Biochemist: The target is a zinc-binding protein from Marinifilaceae, possibly just one domain of it: MENKSCTCGSDANKIVMACSGAADVGLISDKVARALKLSGERNMSCLALVGAGIEKSIEGFRTKDLLVIDGCPMACGKKMMEERKIENYKHLVITEQGFKKGESPATDENVKKIFDIAVANY

The starting design is a 66-residue minibinder: MYEAEFIMALVSPDSPPSVLRGLYRTFARMYEQTLAEYRDYPSEEAREELRELREALRRIARYLAA

The predicted pose of the binder on its target:
Amino acid sequence: MENKSCTCGSDANKIVMACSGAADVGLISDKVARALKLSGERNMSCLALVGAGIEKSIEGFRTKDLLVIDGCPMACGKKMMEERKIENYKHLVITEQGFKKGESPATDENVKKIFDIAVANY
Amino acid sequence: MYEAEFIMALVSPDSPPSVLRGLYRTFARMYEQTLAEYRDYPSEEAREELRELREALRRIARYLAA
């Protein structure tokens, strides 16, 4: 019944999930998701919930504004979404933003570039 | 603290005000929680965290005023 609809901080409906693969672009993906959480732009959730097939979580995600960040074209995060038939999500692929796998260390500068894109365009 | 150091390296006075305000709220909440814990159980770790959070809050406020 009652609900404190005015929650300080991030929009409860906006979620970010990052694929944290072993490569440098995967680390950028993870750091950007953490930055989005700290700044209140999105709530951070775990791709493992989707990959493990946790049905309650998957059903909850279907109605949310999801941002999935993948480091590279292998797109592990996108594949997890597709496997669980989660279709309505935004997809940010770091190598499509001018970064190259293996040549894109997760420096503050590189993380900031992707963070700013995520804030402005997603 | 790692979170403050991490995120303060990613923002500047040119960052969107919504990002800066969101960070301020996050760190203010952390500060108040740490302060409450410190009052009950003083520790050097909590004192150091309070100092770091206060400094981050001051810097964010300065960015918002710029």

How does it sit?

Structural biologist: All structures here are computed, and so is every verdict on binding; nothing is measured. The binder's first helix lays Glu3, Phe6 and Ile7 against the target helix running through Lys31, Arg34, Ala35 and Leu38. Binder Ala9 and Leu10 meet target Asp108, with Leu10 also reaching Val111 and Lys112. On the binder's second helix, Val19 contacts target Glu41, Phe115 and Val119, Leu23 rests on Leu38 and Ser39, and Thr26 hydrogen-bonds to the Leu38 backbone.

Biochemist: Taking the best design so far as the parent each time, is the E3A, A9N, R25W mutant a tighter or a looser binder?

Structural biologist: Far looser, by prediction, with no reliable placement on the target. In the parent, Glu3 leans on target Leu38 and Ala9 on Asp108, while Arg25 has no steady partner. Shortening Glu3 or crowding position 9 could be responsible.

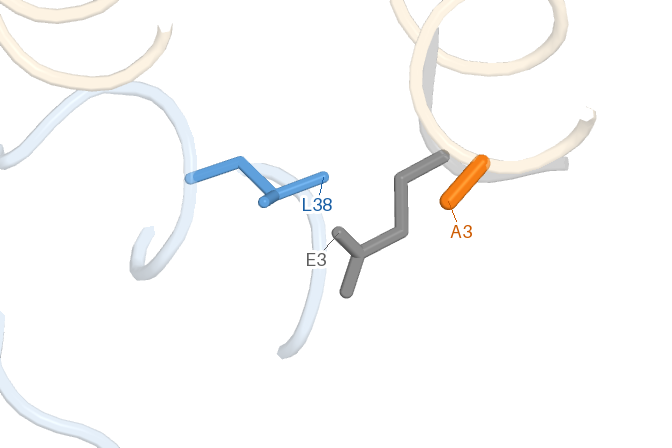
E3A overlaid on the parent's pose near target Leu38, with the old side chain gray, the new one orange and target residues blue. In every panel, a dashed line is a polar contact in that particular model; the text goes by what most predictions agree on, which may be fewer bonds.

Biochemist: Do E3D, L10V and R25Y weaken or strengthen the association?

Structural biologist: They are predicted to weaken it greatly, leaving no trustworthy pose. Valine may be too short to replace Leu10 against target Val111 and Lys112, though the other mutations could contribute.

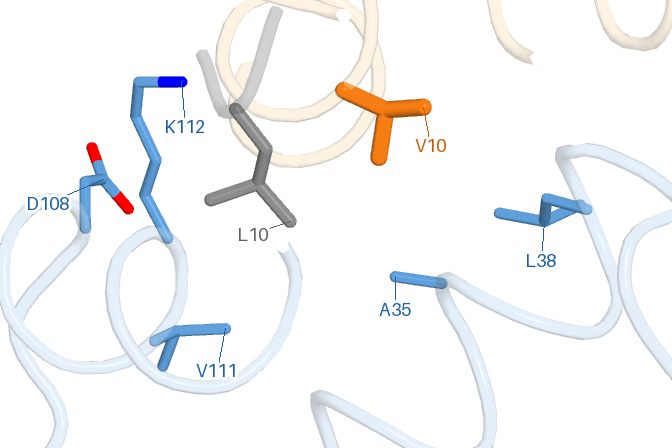
L10V overlaid on the parent's pose, among target Asp108, Val111 and Lys112.

Biochemist: Do S18R and E44A improve binding, or are they a liability?

Structural biologist: They improve predicted binding, and this mutant becomes the parent. Binder Ser18 only grazes the target, whereas arginine's long, positive side chain forms a salt bridge with target Glu41, and the residue also hydrogen-bonds to the Val119 backbone. Position 44 has no steady contact either way, so Arg18 is the likelier cause.

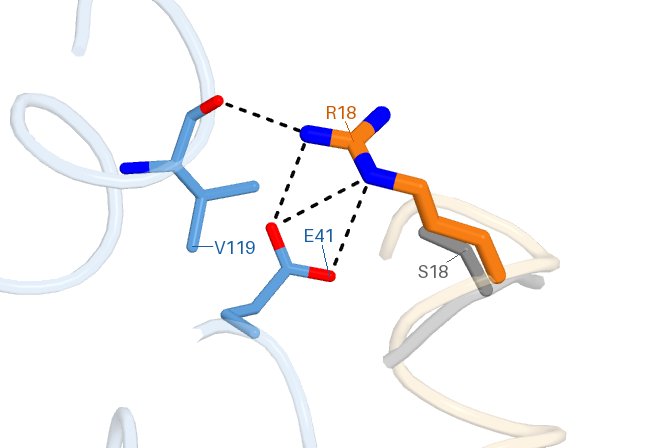
S18R beside target Glu41 and Val119.

Biochemist: Do F6S, V19A and R29K make the binder less effective?

Structural biologist: Yes, far less in the prediction, and no dependable pose emerges. Binder Phe6 spans target Lys31 to Leu38, and Val19 covers Phe115 and Val119. Shrinking both probably sacrifices much hydrophobic packing. Arg29 only brushes target Cys8.

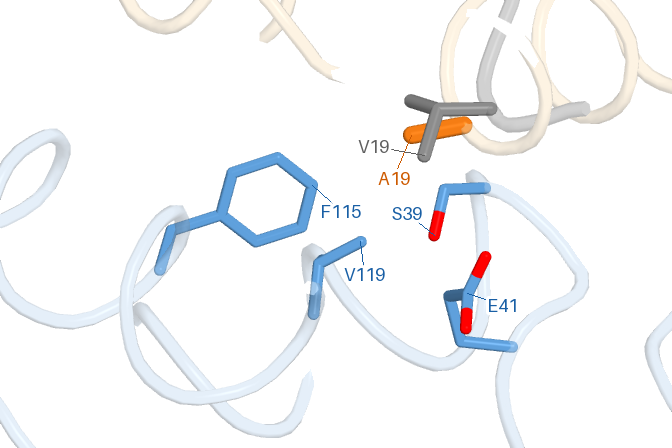
V19A with target Glu41, Phe115 and Val119.

Biochemist: I7M, L23T and Y41E: good idea or bad for binding?

Structural biologist: Good; predicted affinity rises, so this is the new parent. Binder Ile7 packs only on target Ala35, but the longer, flexible methionine also reaches Leu38, Ser39 and Phe115. That plausibly outweighs Thr23 drawing back from Leu38 and Ser39, and binder Leu10 losing target Asp108. The binder's own position 41 makes no steady contact.

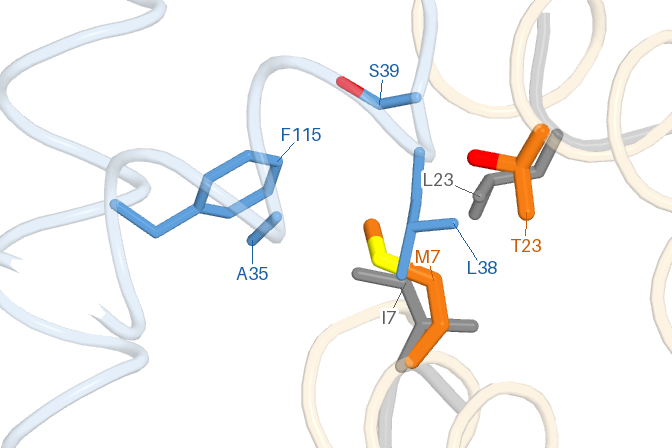
I7M and L23T against target Ala35, Leu38, Ser39 and Phe115.

Biochemist: Are M7S, R18N and G22N likely to make it stickier?

Structural biologist: No, it is predicted to be much less sticky, with no convincing pose. Serine cannot fill Met7's space, and asparagine lacks the charge to pair with target Glu41. Asn22 also adds bulk where glycine skims target Leu38 and Ser39. Any of these might matter.

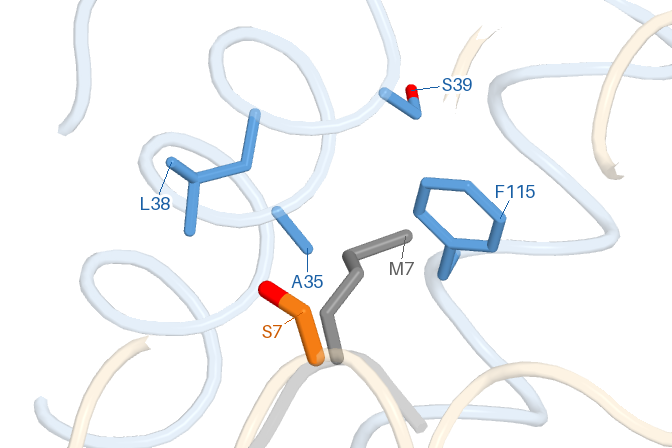
M7S with target Ala35, Leu38, Ser39 and Phe115.

Biochemist: Is the A9K, P16A, G22E mutant tighter or looser?

Structural biologist: Much looser, as modelled. Binder Lys9 still packs on target Asp108, without a salt bridge, and Ala16 loses proline's light touch on Val119. Glu22 meets target Gly9, while binder Arg18 and Val19 stop packing on target Glu41. A side chain at 22 may push that region out of place.

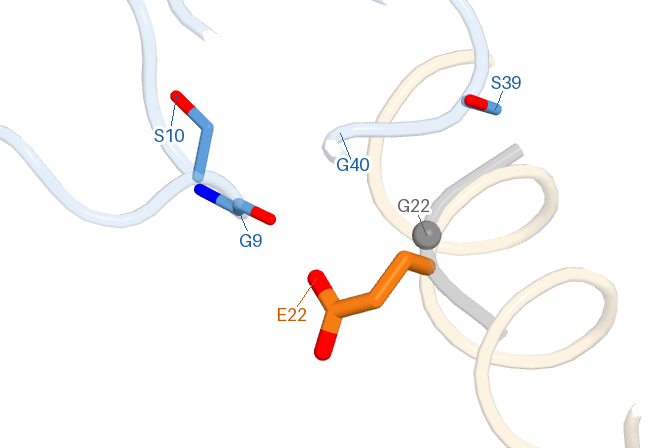
G22E near target Gly9, Ser10, Ser39 and Gly40.

Biochemist: Do M7I, R18S and A36E weaken or strengthen the association?

Structural biologist: They weaken it in the prediction. Ile7 holds target Ala35 and Leu38 but lets go of Ser39 and Phe115, and Ser18 offers target Glu41 a hydrogen bond instead of a salt bridge. Binder Leu10 regains target Asp108, evidently too little compensation, and position 36 has no steady contact. This supports Met7 and Arg18 as a pair, without separating them.

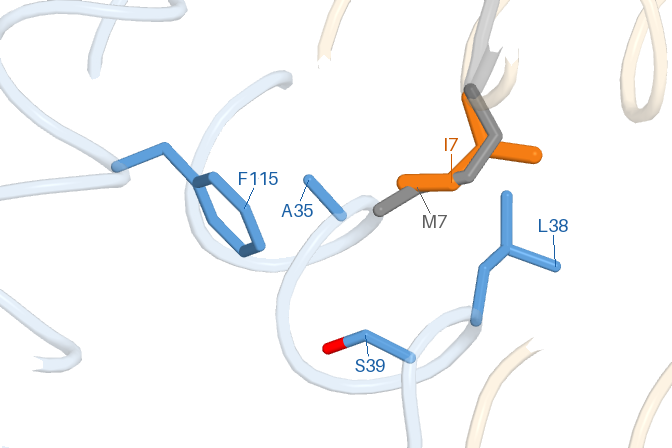
M7I with target Ala35, Leu38, Ser39 and Phe115.

Biochemist: Are Y2S, E3D and L10I an improvement or a liability?

Structural biologist: A predicted improvement, and all are carried into the next parent. Binder Asp3 keeps target Leu38 and gains a salt bridge to Arg34. Ile10 retains Val111 and the backbone hydrogen bond with Lys112, and adds Phe115. Position 2 merely shifts a glancing contact from target Lys31 to Arg34. E3D also appears in an earlier, much poorer mutant, so that loss more likely reflects L10V, R25Y or the different parent.

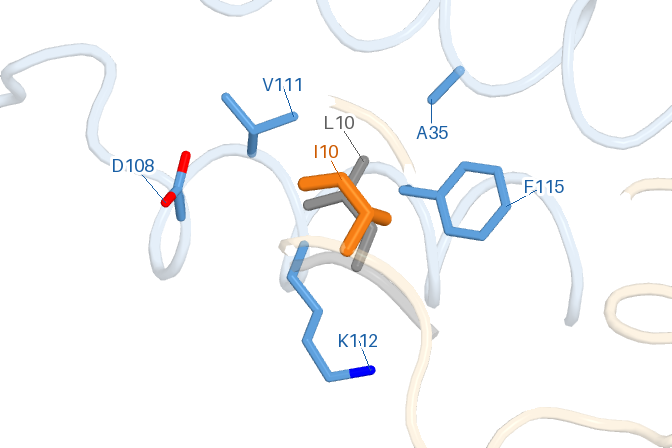
L10I among target Val111, Lys112 and Phe115.

Biochemist: Do M1E and I10Y make the binder less effective?

Structural biologist: No, about equally effective by prediction, so the parent stays. Tyr10 keeps isoleucine's packing partners and hydrogen-bonds to target Asp108, but the backbone bond with Lys112 goes, and binder Phe6 loses target Val111. These may cancel out. Position 1 still just grazes target Arg34.

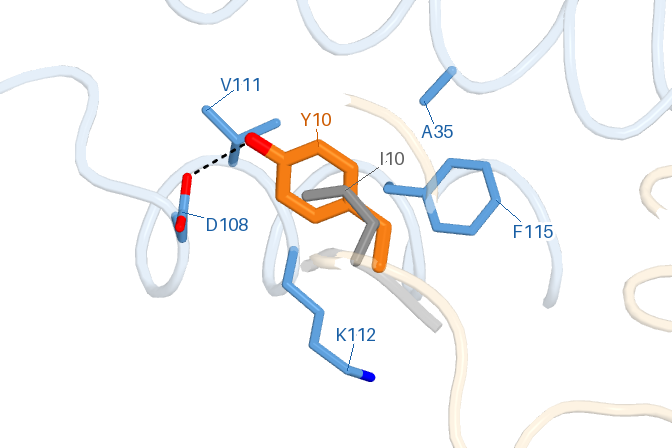
I10Y with target Asp108, Val111, Lys112 and Phe115.

Biochemist: D3Q, F6Q and P16Y: good idea or bad?

Structural biologist: Bad; predicted binding drops sharply, and the binder finds no clear position. Neutral Gln3 cannot form the salt bridge to target Arg34, and polar Gln6 is presumably a poor substitute for an aromatic ring against Ala35, Leu38 and Val111. The effect of replacing Pro16, near target Val119, is unclear.

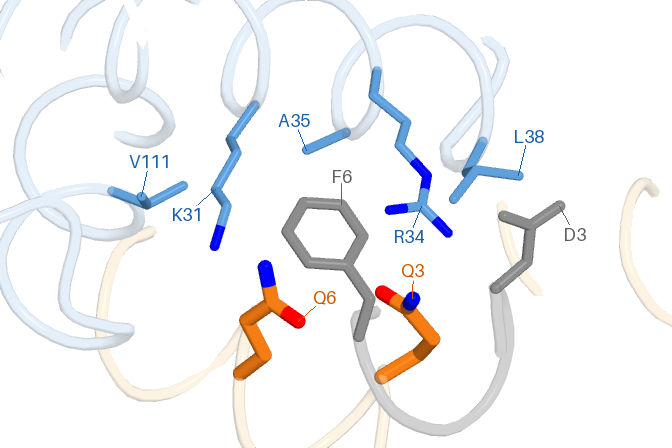
F6Q and D3Q overlaid on the parent's pose, by target Lys31, Arg34, Ala35, Leu38 and Val111.

Biochemist: Are M1L, M7F and I10V likely to make it stickier?

Structural biologist: No, the expectation is far less sticky. Phe7 reaches the same target residues as methionine, but Val10 loses Val111 and the Lys112 hydrogen bond, and binder Phe6 comes off target Leu38. Leu1 loses a faint contact with Arg34. Valine again looks too short, and the rigid ring at 7 may displace its neighbor.

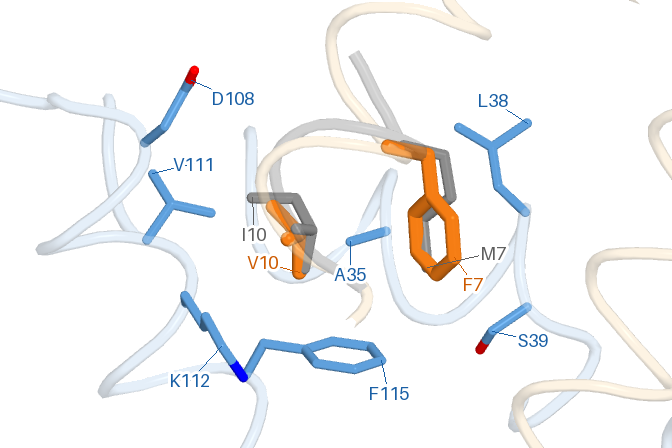
M7F and I10V with target Ala35, Leu38, Val111, Lys112 and Phe115.

Biochemist: Is the D3Y, G22L, R29W mutant tighter or looser?

Structural biologist: It is predicted to be far looser. Tyr3 keeps target Leu38 but forfeits the Arg34 salt bridge. Leu22 presses on target Gly40, and binder Arg18 loses its hydrogen bond to Val119, again suggesting little room at 22. Trp29 has no steady partner.

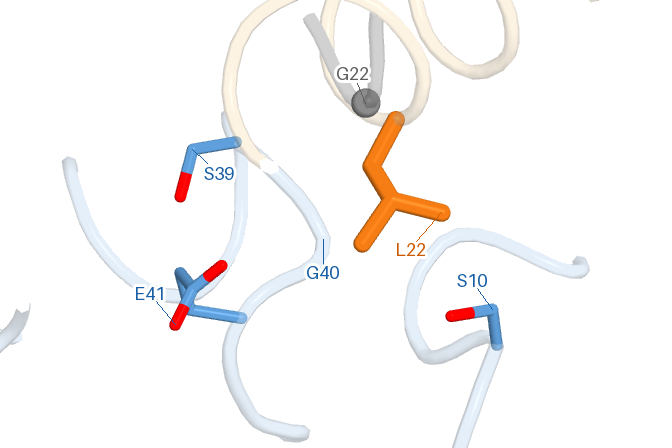
G22L near target Ser39, Gly40 and Glu41.

Biochemist: Do V11I and R29W weaken or strengthen the association?

Structural biologist: Neither, in the prediction, and they are not kept. Position 11 stays clear of the target, while Trp29 now rests on target Lys4 and binder Ile10 picks up Asp108, to no evident benefit. Since R29W is tolerated here, the previous loss probably comes from D3Y, G22L or both.

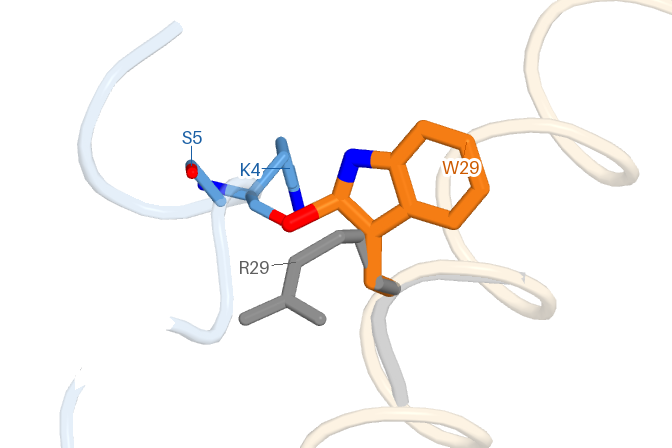
R29W near target Lys4 and Ser5, with the parent overlaid on the mutant's pose.

Biochemist: Do D3H, S12V and R18F improve binding, or are they a liability?

Structural biologist: They are a large predicted liability, yielding no credible pose. The binder gives up the charges that pair with target Arg34 and Glu41, which seems likelier to matter than changing Ser12, a residue that scarcely meets target Lys112.

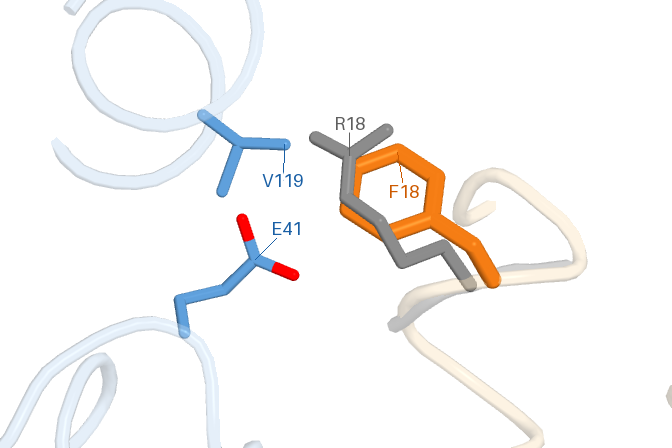
R18F overlaid on the parent's pose, beside target Glu41 and Val119.

Biochemist: Do M1Q, A28S and Q33E make the binder less effective?

Structural biologist: No, predicted binding is about level, and the parent is retained. Gln1 brushes target Lys31 and Asp108 as well as Arg34, and positions 28 and 33 make no steady contact. Such peripheral changes apparently count for little.

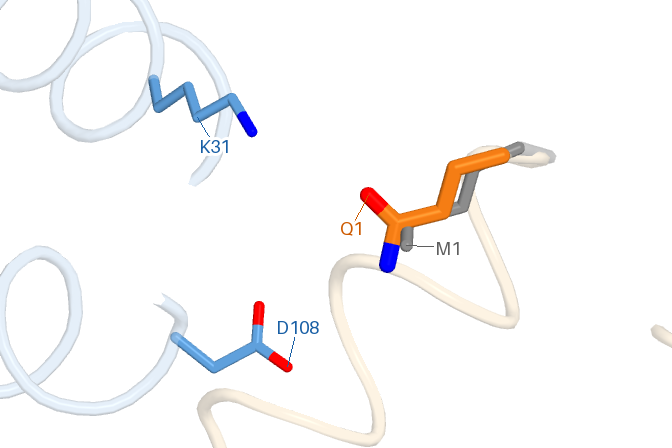
M1Q near target Lys31 and Asp108.

Biochemist: M7Y and R18K: good idea or bad?

Structural biologist: Bad; computed binding falls steeply. Tyr7 keeps target Leu38 and Ser39 but loses Ala35 and Phe115. Lys18, though still positive, hardly reaches target Glu41 and loses the Val119 hydrogen bond, so charge alone may not suffice. Binder Ile10 gains target Asp108 without rescuing the mutant.

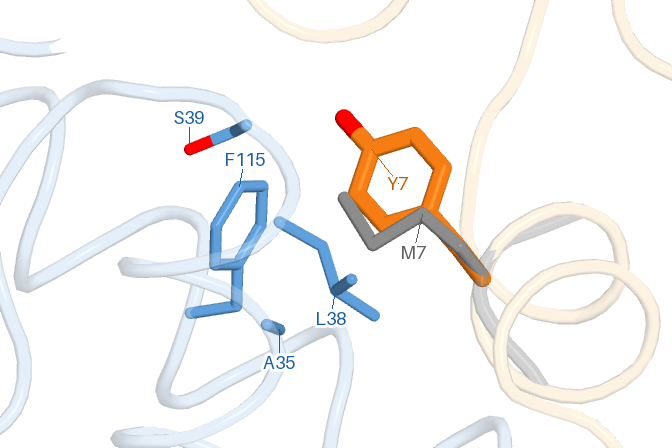
M7Y with target Ala35, Leu38, Ser39 and Phe115.

Biochemist: Which design comes out best overall?

Structural biologist: The one carrying Y2S, E3D, I7M, L10I, S18R, L23T, Y41E and E44A. It is predicted to bind far better than the start, with a confidently modelled interface: MSDAEFMMAIVSPDSPPRVLRGTYRTFARMYEQTLAEYRDEPSAEAREELRELREALRRIARYLAA

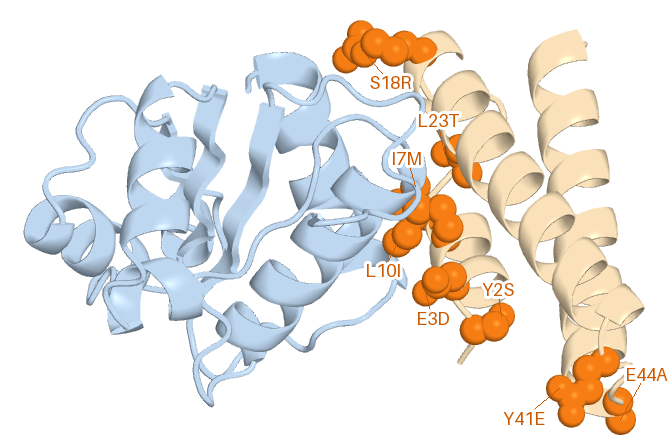
The final complex, with the target pale blue, the binder pale orange and side chains that differ from the start as orange spheres.

Biochemist: What does this target want from a binder?

Structural biologist: The predictions favor a hydrophobic center flanked by salt bridges, though mutations always come in groups, so individual roles are inferred. The center takes aromatic Phe6 across target Lys31 to Leu38, flexible Met7 reaching from Ala35 to Phe115, Ile10 against Val111, Lys112 and Phe115, and Val19 on Phe115 and Val119. Tyrosine also appears tolerable at 10. On the flanks, binder Asp3 pairs with target Arg34 and binder Arg18 with target Glu41. Binder Ala9 rests on target Asp108, and Thr26 hydrogen-bonds to the Leu38 backbone.

The predictions argue against shrinking the binder's hydrophobic anchors, putting rings at 7 or valine at 10, adding a side chain at Gly22, or replacing either salt-bridging residue, even Arg18 with lysine.